Editing a nanobody against a TipAS antibiotic-recognition domain

A glutamate stood out on the target, holding a negative charge right beside a nonpolar patch of alanine, valine, leucine and isoleucine. This largely helical site belonged to a TipAS antibiotic-recognition domain-containing protein from Actinomycetota, and the binder was a nanobody of 113 residues. Every effect reported here rested on a computed assessment of a predicted interface, so neither structures nor outcomes were measured.

Target sequence: MKDSEVFEGADDVQQEKWERDLIEKYPESASHVAESKQRMSGWSKEDVVLIQKELAEIDARLVELIDAGVEPEDSRTQDVIADHFRWVSQFWSPNAEAYVALGDMYNESPDFLERFNGIHPKLAPFQRDAMAHYALNALINE

Starting nanobody: QVQLQESGGGLVQPGGSLRLSCAASGTTLDIRIMGWYRQAPGKERELVASIVGDRAIKYAESVEGRFTISRDNVKNTLYLQMNSLKPEDTAMYYCRDNNGRSWGQGTQVTVSS

Folding the sequences together gives this model.
Amino acid sequence: MKDSEVFEGADDVQQEKWERDLIEKYPESASHVAESKQRMSGWSKEDVVLIQKELAEIDARLVELIDAGVEPEDSRTQDVIADHFRWVSQFWSPNAEAYVALGDMYNESPDFLERFNGIHPKLAPFQRDAMAHYALNALINE
Amino acid sequence: QVQLQESGGGLVQPGGSLRLSCAASGTTLDIRIMGWYRQAPGKERELVASIVGDRAIKYAESVEGRFTISRDNVKNTLYLQMNSLKPEDTAMYYCRDNNGRSWGQGTQVTVSS
Repeated sequence: MKDSEVFEGADDVQQEKWERDLIEKYPESASHVAESKQRMSGWSKEDVVLIQKELAEIDARLVELIDAGVEPEDSRTQDVIADHFRWVSQFWSPNAEAYVALGDMYNESPDFLERFNGIHPKLAPFQRDAMAHYALNALINE
Repeated sequence: QVQLQESGGGLVQPGGSLRLSCAASGTTLDIRIMGWYRQAPGKERELVASIVGDRAIKYAESVEGRFTISRDNVKNTLYLQMNSLKPEDTAMYYCRDNNGRSWGQGTQVTVSS
């Protein structure tokens, strides 16, 4: 049995919709979706719980920075984004352009935007901009 | 598939300005990472500026404050506004689509006293 609703309670139907929307918008992501499914098939229930906690901690740290008036390109924000990049890398291995596309999808997919707005009204655009900065400064020249 | 055509280079006196253009065809540039590079004679090609949509911009330290990268999604065109030009800015300037490894043919900028 798969307790793989990693994105806050998504069931198999929601996961399939997310995958179709991602591939439709970003056709290059089809291989990333397949890789994520392969990796997740080996996860225990304990792995899923830990992954969800890690994401919640990342969210909380970003909210603190937003509330403190810290900018997306600030080194403190970029440290949190580095943790987010490693979190995403547990599912698939993003390159710079894929990481930018993921941040755009957080703001363009109704399901993702609802999740982010439920946490903080500025989170989705803040994180998108921070991820783009990280891609240009940490992922392009490596 | 993606084709890039630079224009706007030329000869200019120190302190002058030029605006480079890079027209793209064969695709849209909406989420692509685009950049301007330059190569002076005898030197390696170096990054001048890069941009991701309207989200993030990076400049080389040597041009920050003098150059501005921008993008017009309607015209599918990337720009580099170059102000306060110096002789060390003399180089062939290239537009690049980072994902496709595509380069334009380049446009010469010469800053001479």

Residues were numbered sequentially along each chain, without an antibody numbering scheme. At the start, all three of the nanobody's binding loops reached the target. Ile33 in CDR1 lay against the target's Ala96, Glu97, Leu136 and Ile140. In CDR2, Val52 and Ala56 together covered the target's Val100, Ala132 and Leu136, while Arg55 formed a salt bridge with its Asp104. In CDR3, Asn99 touched the target's Glu97, and the binder's Asp97 held a like charge near that same glutamate. Each design was made from the best one so far, called the parent, and compared with it.

The first design changed Asn99 to Arg in CDR3, an edit predicted to be neutral. Asparagine had both rested against the target's Glu97 and hydrogen-bonded to it. Arginine kept the contact but lost the bond, and it formed no salt bridge. Opposite charges placed close together do not always pair, since water competes for both. The parent was retained.

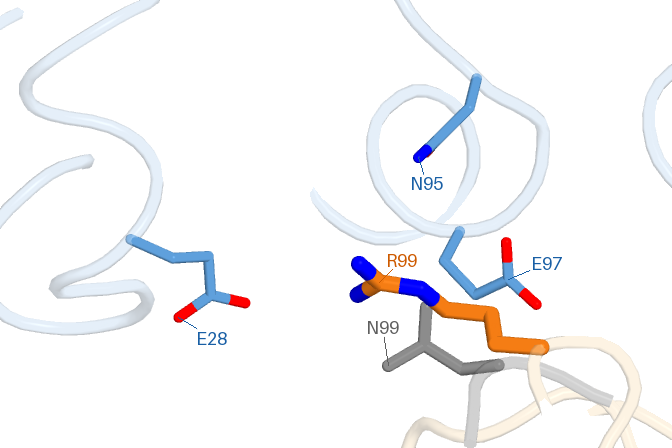
Asn99 to Arg, with the old side chain in gray, the new one in orange and the target's Glu28, Asn95 and Glu97 in blue. Each close-up shows one of several predicted models, with close polar atoms joined by dashes; a bond that most other predictions lack is treated as absent in the text.

With Ser50 to Ile in CDR2, predicted affinity fell sharply. Serine had only grazed the target's Leu136, and the variant could not be placed on the target with confidence. A larger nonpolar group might seem a good partner for leucine, but the branched side chain may have crowded its neighbours or disturbed the base of the loop. Ser50 stayed.

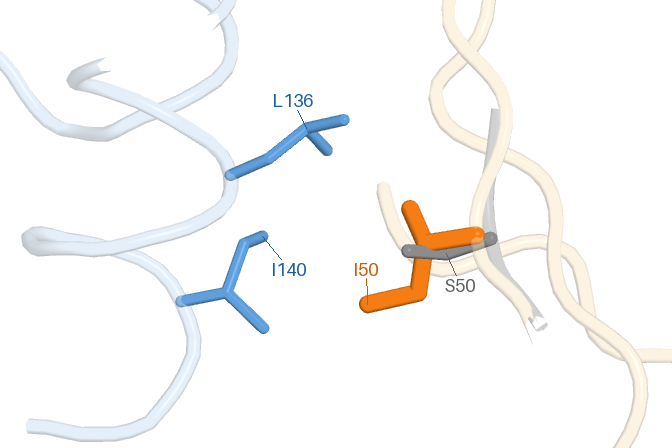
Ser50 to Ile, overlaid on the parent's pose, with the target's Leu136 and Ile140.

Changing Ile33 to Lys in CDR1 was predicted to be strongly deleterious. Isoleucine had covered the target's Ala96, Leu136 and Ile140 as well as Glu97, whereas lysine left no reliable binding arrangement. Although the glutamate offered an opposite charge, the surroundings were mostly nonpolar, and burying a lysine there would probably be costly. The edit was dropped.

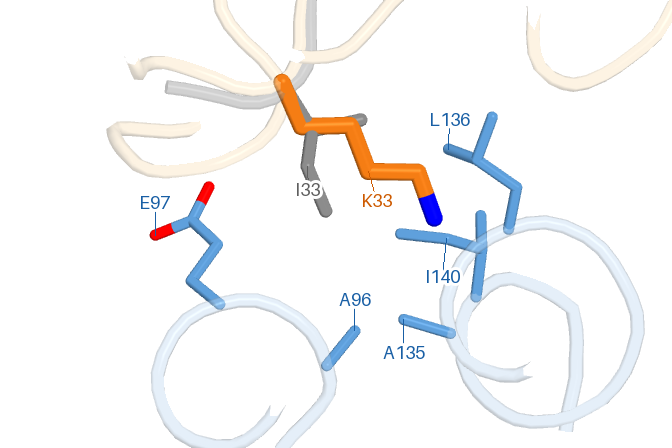
Ile33 to Lys, superimposed on the parent's pose, with the target's Ala96, Glu97, Ala135, Leu136 and Ile140.

The design carrying Ile57 to Leu in CDR2 was expected to be a weaker binder and was set aside. Isoleucine had made only marginal contact with the target's Leu136, yet with leucine the nanobody's placement became uncertain. So small a contact did not explain the loss, which may have reflected a change in how the loop was supported.

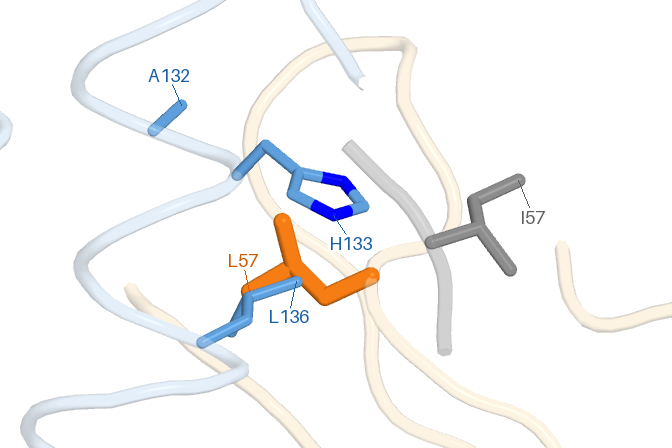
Ile57 to Leu, overlaid on the parent's pose, with the target's Ala132, His133 and Leu136.

Ile33 to Val in CDR1 lowered predicted affinity. In place of isoleucine's contacts with the target's Ala96, Glu97, Leu136 and Ile140, there was no dependable model of the complex. Valine is nonpolar and branched in the same way but has one carbon fewer, so it may have fallen short of filling the patch. Ile33 remained.

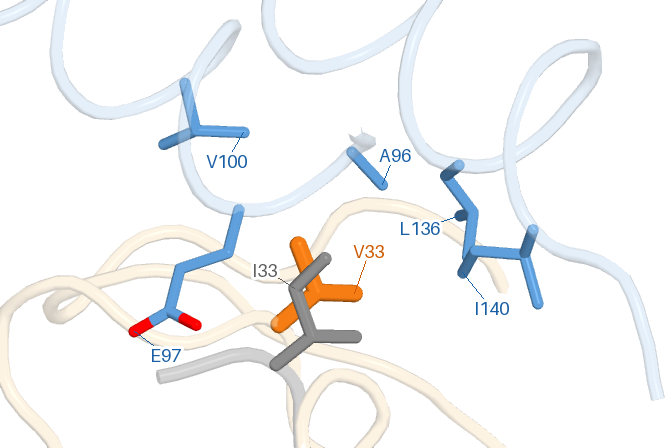
Ile33 to Val, with the target's Ala96, Glu97, Val100, Leu136 and Ile140.

With Gly53 to Asn in CDR2, predicted affinity rose. Glycine had made no consistent contact, and asparagine only brushed the target's Asp104, but the interface shifted elsewhere. The binder's Arg32 settled against the target's Val100 and Ala101 and formed a salt bridge with Asp104, while the binder's Ile33 and Ala56 lost their packing against Leu136. The gain plausibly came from recruiting Arg32, whose hydrocarbon stem and charged tip suited a nonpolar surface beside an acid. This design became the parent.

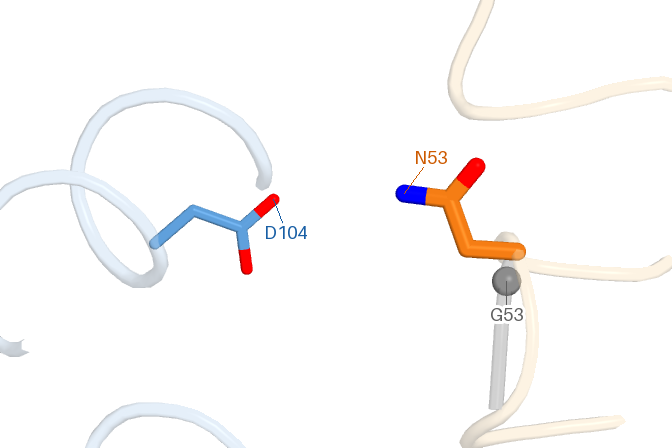
Gly53 to Asn, with the target's Asp104.

Asn99 to Lys in CDR3 left predicted affinity about the same. In this parent asparagine lay against the target's Glu97, which lysine scarcely reached. Elsewhere, the binder's Arg32 gained a salt bridge with the target's Glu28. A small loss and a small gain may have cancelled, and the parent kept Asn99.

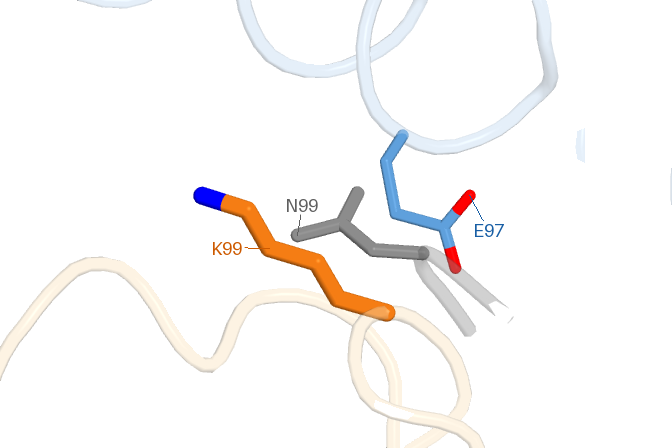
Asn99 to Lys, with the target's Glu97.

Changing Ala56 to Val in CDR2 was predicted to be beneficial. Alanine had rested only on the target's Ala132, whereas valine also reached Asp129 and His133. Its two extra methyl groups probably helped by covering more of that helix face. The polar contacts rearranged too: the target's Asp104 gained a hydrogen bond from the binder's Asn53 and lost its salt bridge with the binder's Arg55. Val56 was carried forward.

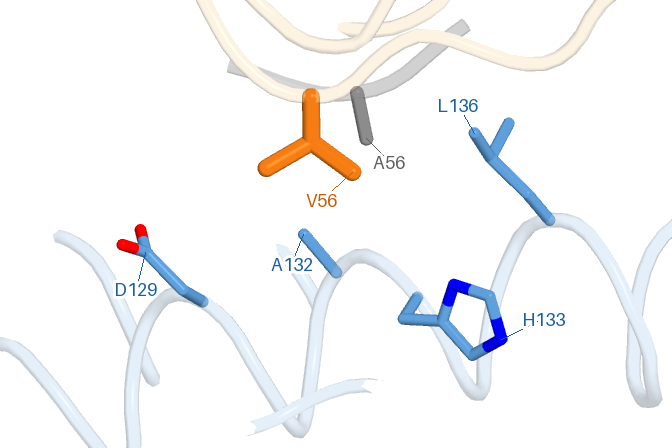
Ala56 to Val, with the target's Asp129, Ala132, His133 and Leu136.

The design with Ile33 to Leu in CDR1 was expected to be a much weaker binder. By then isoleucine sat against the target's Ala96, Glu97, Val100 and Ile140 and shared a backbone hydrogen bond with Glu97. The leucine variant had no trustworthy placement. Leucine matches isoleucine in size but branches one carbon farther from the backbone. Taken with the lysine and valine results, this suggested that the position depended on shape as well as size and nonpolar character. Ile33 was kept.

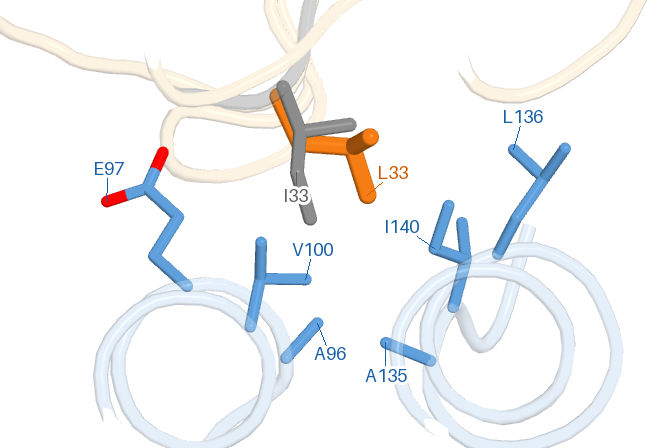
Ile33 to Leu, with the target's Ala96, Glu97, Val100, Ala135, Leu136 and Ile140.

The next design combined Leu29 to Gly in CDR1 with Asn98 to Tyr in CDR3, and predicted affinity rose. Position 29 had no lasting contact with the target before or after. Asn98 had skimmed the target's Glu97 and Ile140, while tyrosine lay firmly against Ile140. An aromatic ring offers a broad surface to a nonpolar side chain, but glycine could also have changed how CDR1 folded, so neither edit could be credited alone. Both passed into the new parent.

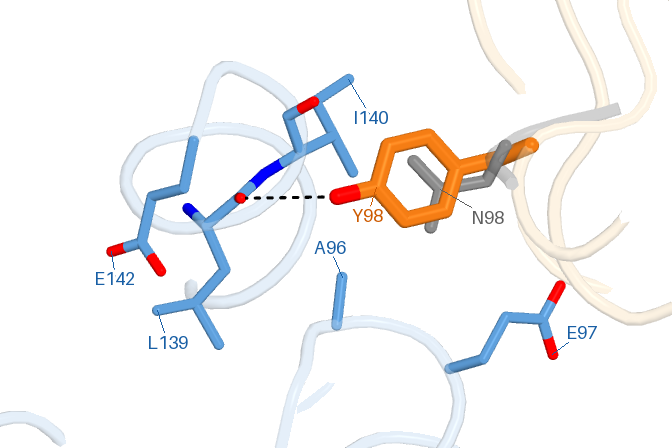
Asn98 to Tyr, with the target's Ala96, Glu97, Leu139, Ile140 and Glu142.

Lys58 to Arg in CDR2 brought a large fall in predicted affinity. Lysine had lain along the target's Leu136 and hydrogen-bonded to Asn137. Arginine still touched Leu136 but bonded to that residue's backbone instead, and the binder's Ile33 lost its contact with the target's Ile140. With the charge unchanged, a likely cause was that the longer, broader side chain found a different partner and displaced nearby packing. The parent kept Lys58.

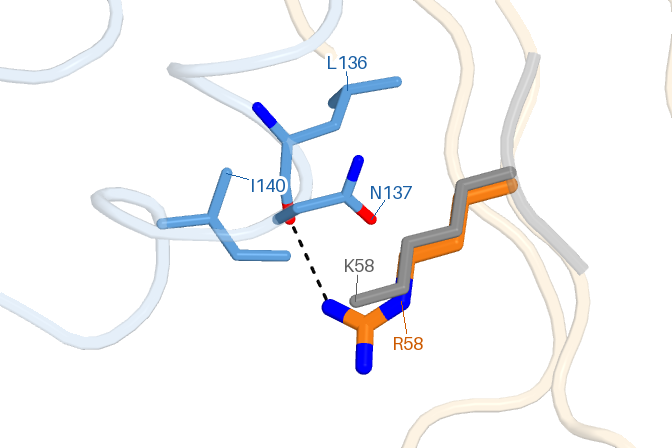
Lys58 to Arg, with the target's Leu136, Asn137 and Ile140.

Together, Asn53 to Arg and Val56 to Tyr in CDR2 were predicted to be strongly deleterious. At position 53, a salt bridge replaced the hydrogen bond to the target's Asp104. Tyrosine kept valine's contacts with the target's Asp129 and Ala132 and added a hydrogen bond to Asp129, but lost His133. The binder's Asp97 also no longer sat close to the target's Glu97. Much of this looked favorable, so the contacts did not readily explain the result. The two bulky residues may have crowded the loop, but their effects could not be separated, and both were dropped.

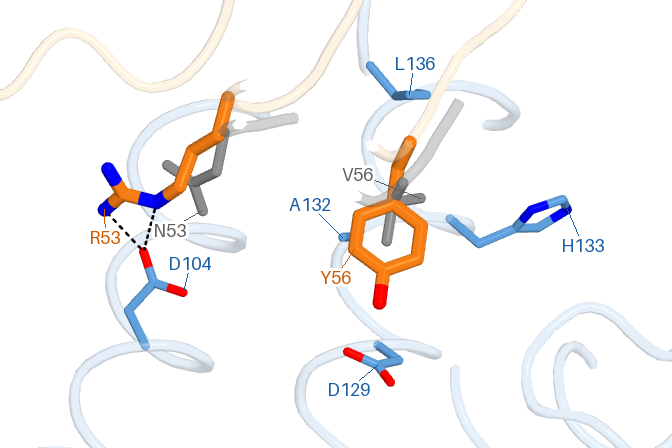
Asn53 to Arg and Val56 to Tyr, with the target's Asp104, Asp129, Ala132, His133 and Leu136.

Asn99 to Lys in CDR3, made on the parent that now held Gly29, Val56 and Tyr98, raised predicted affinity. Asparagine and lysine both rested against the target's Glu97, and no salt bridge appeared, so the contacts gave no clear reason. The same edit had been neutral earlier, when lysine hardly reached the glutamate. The intervening edits, perhaps the adjacent Tyr98, may have positioned its positive charge better. Lys99 was carried forward.

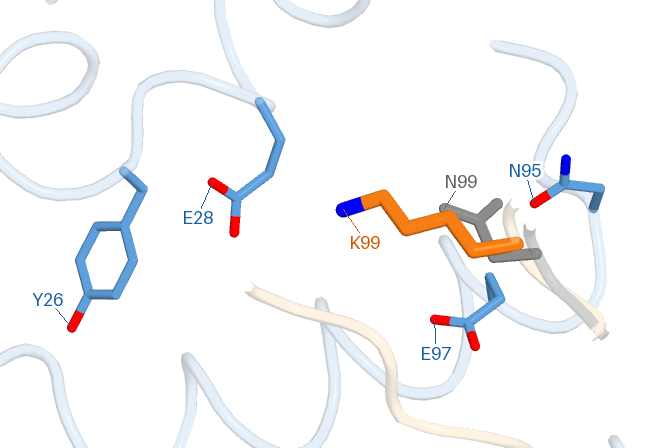
Asn99 to Lys, with the target's Tyr26, Glu28, Asn95 and Glu97.

With Ile31 to Leu in CDR1, the design was expected to be a weaker binder. Both side chains made only glancing contact with the target's Glu97. The binder's Arg32 gained contact with that glutamate, and the binder's Asp97 was no longer near it. Neither shift accounted for the loss, though both hinted that the loops had adjusted. Ile31 stayed.

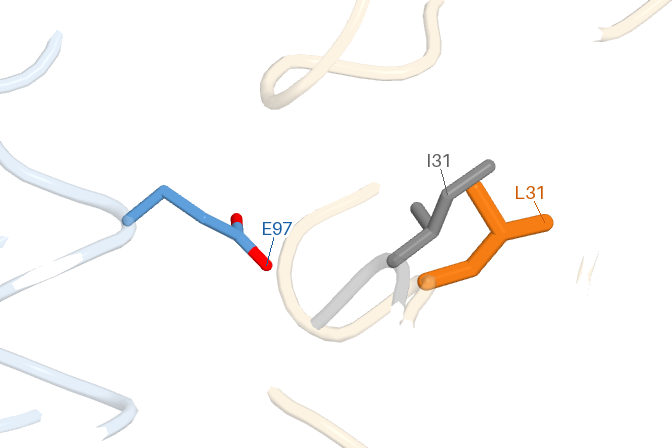
Ile31 to Leu, with the target's Glu97.

Changing Val56 to Ala in CDR2 made predicted affinity fall steeply. Valine had covered the target's Ala132 and His133 in this parent, and alanine reached only Ala132. The binder's Arg55 also switched its salt bridge from the target's Asp129 back to Asp104. This reversal supported the earlier inference that valine helped by covering more of the helix, and perhaps also by steering Arg55. Val56 was retained.

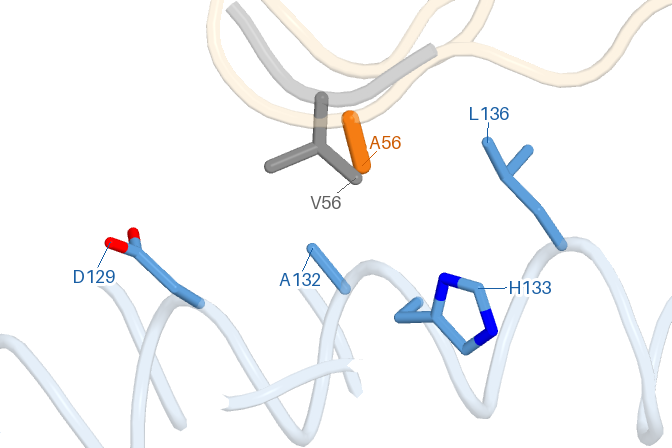
Val56 to Ala, with the target's Asp129, Ala132, His133 and Leu136.

The best design overall carried Leu29 to Gly, Gly53 to Asn, Ala56 to Val, Asn98 to Tyr and Asn99 to Lys. It had a confidently predicted interface and was expected to be a much stronger binder than the starting nanobody.

Final nanobody: QVQLQESGGGLVQPGGSLRLSCAASGTTGDIRIMGWYRQAPGKERELVASIVNDRVIKYAESVEGRFTISRDNVKNTLYLQMNSLKPEDTAMYYCRDYKGRSWGQGTQVTVSS

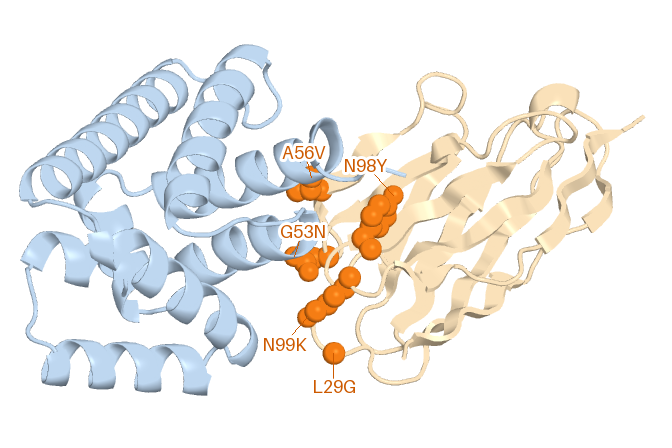
The whole final complex, with the target in pale blue, the binder in pale orange and the side chains that differ from the start as orange spheres.

For this target, the predictions favored closely fitted nonpolar side chains bordered by well-placed polar ones. The binder's Ile33 covered the target's Ala96, Val100 and Ile140, and Val52, which was never varied, spanned the target's Val100, Ala132 and Leu136. Valine was preferred to alanine at binder position 56, facing the target's Ala132 and His133. Around this core, the favored arrangement had the binder's Arg32 and Asn53 engaging the target's Asp104, and its Lys58 reaching across Leu136 to Asn137. The binder's Tyr98 against the target's Ile140 was supported only in combination with Gly29, and its Lys99 beside Glu97 helped only in the later parent.

The predictions argued against charging, shortening or reshaping the binder's Ile33, putting isoleucine at position 50, or pairing Arg53 with Tyr56. They also disfavored swaps that looked conservative: leucine for Ile31 or Ile57, and arginine for Lys58. At these positions, keeping the same chemical class was not enough, and the length and branching of the side chain appeared to matter too.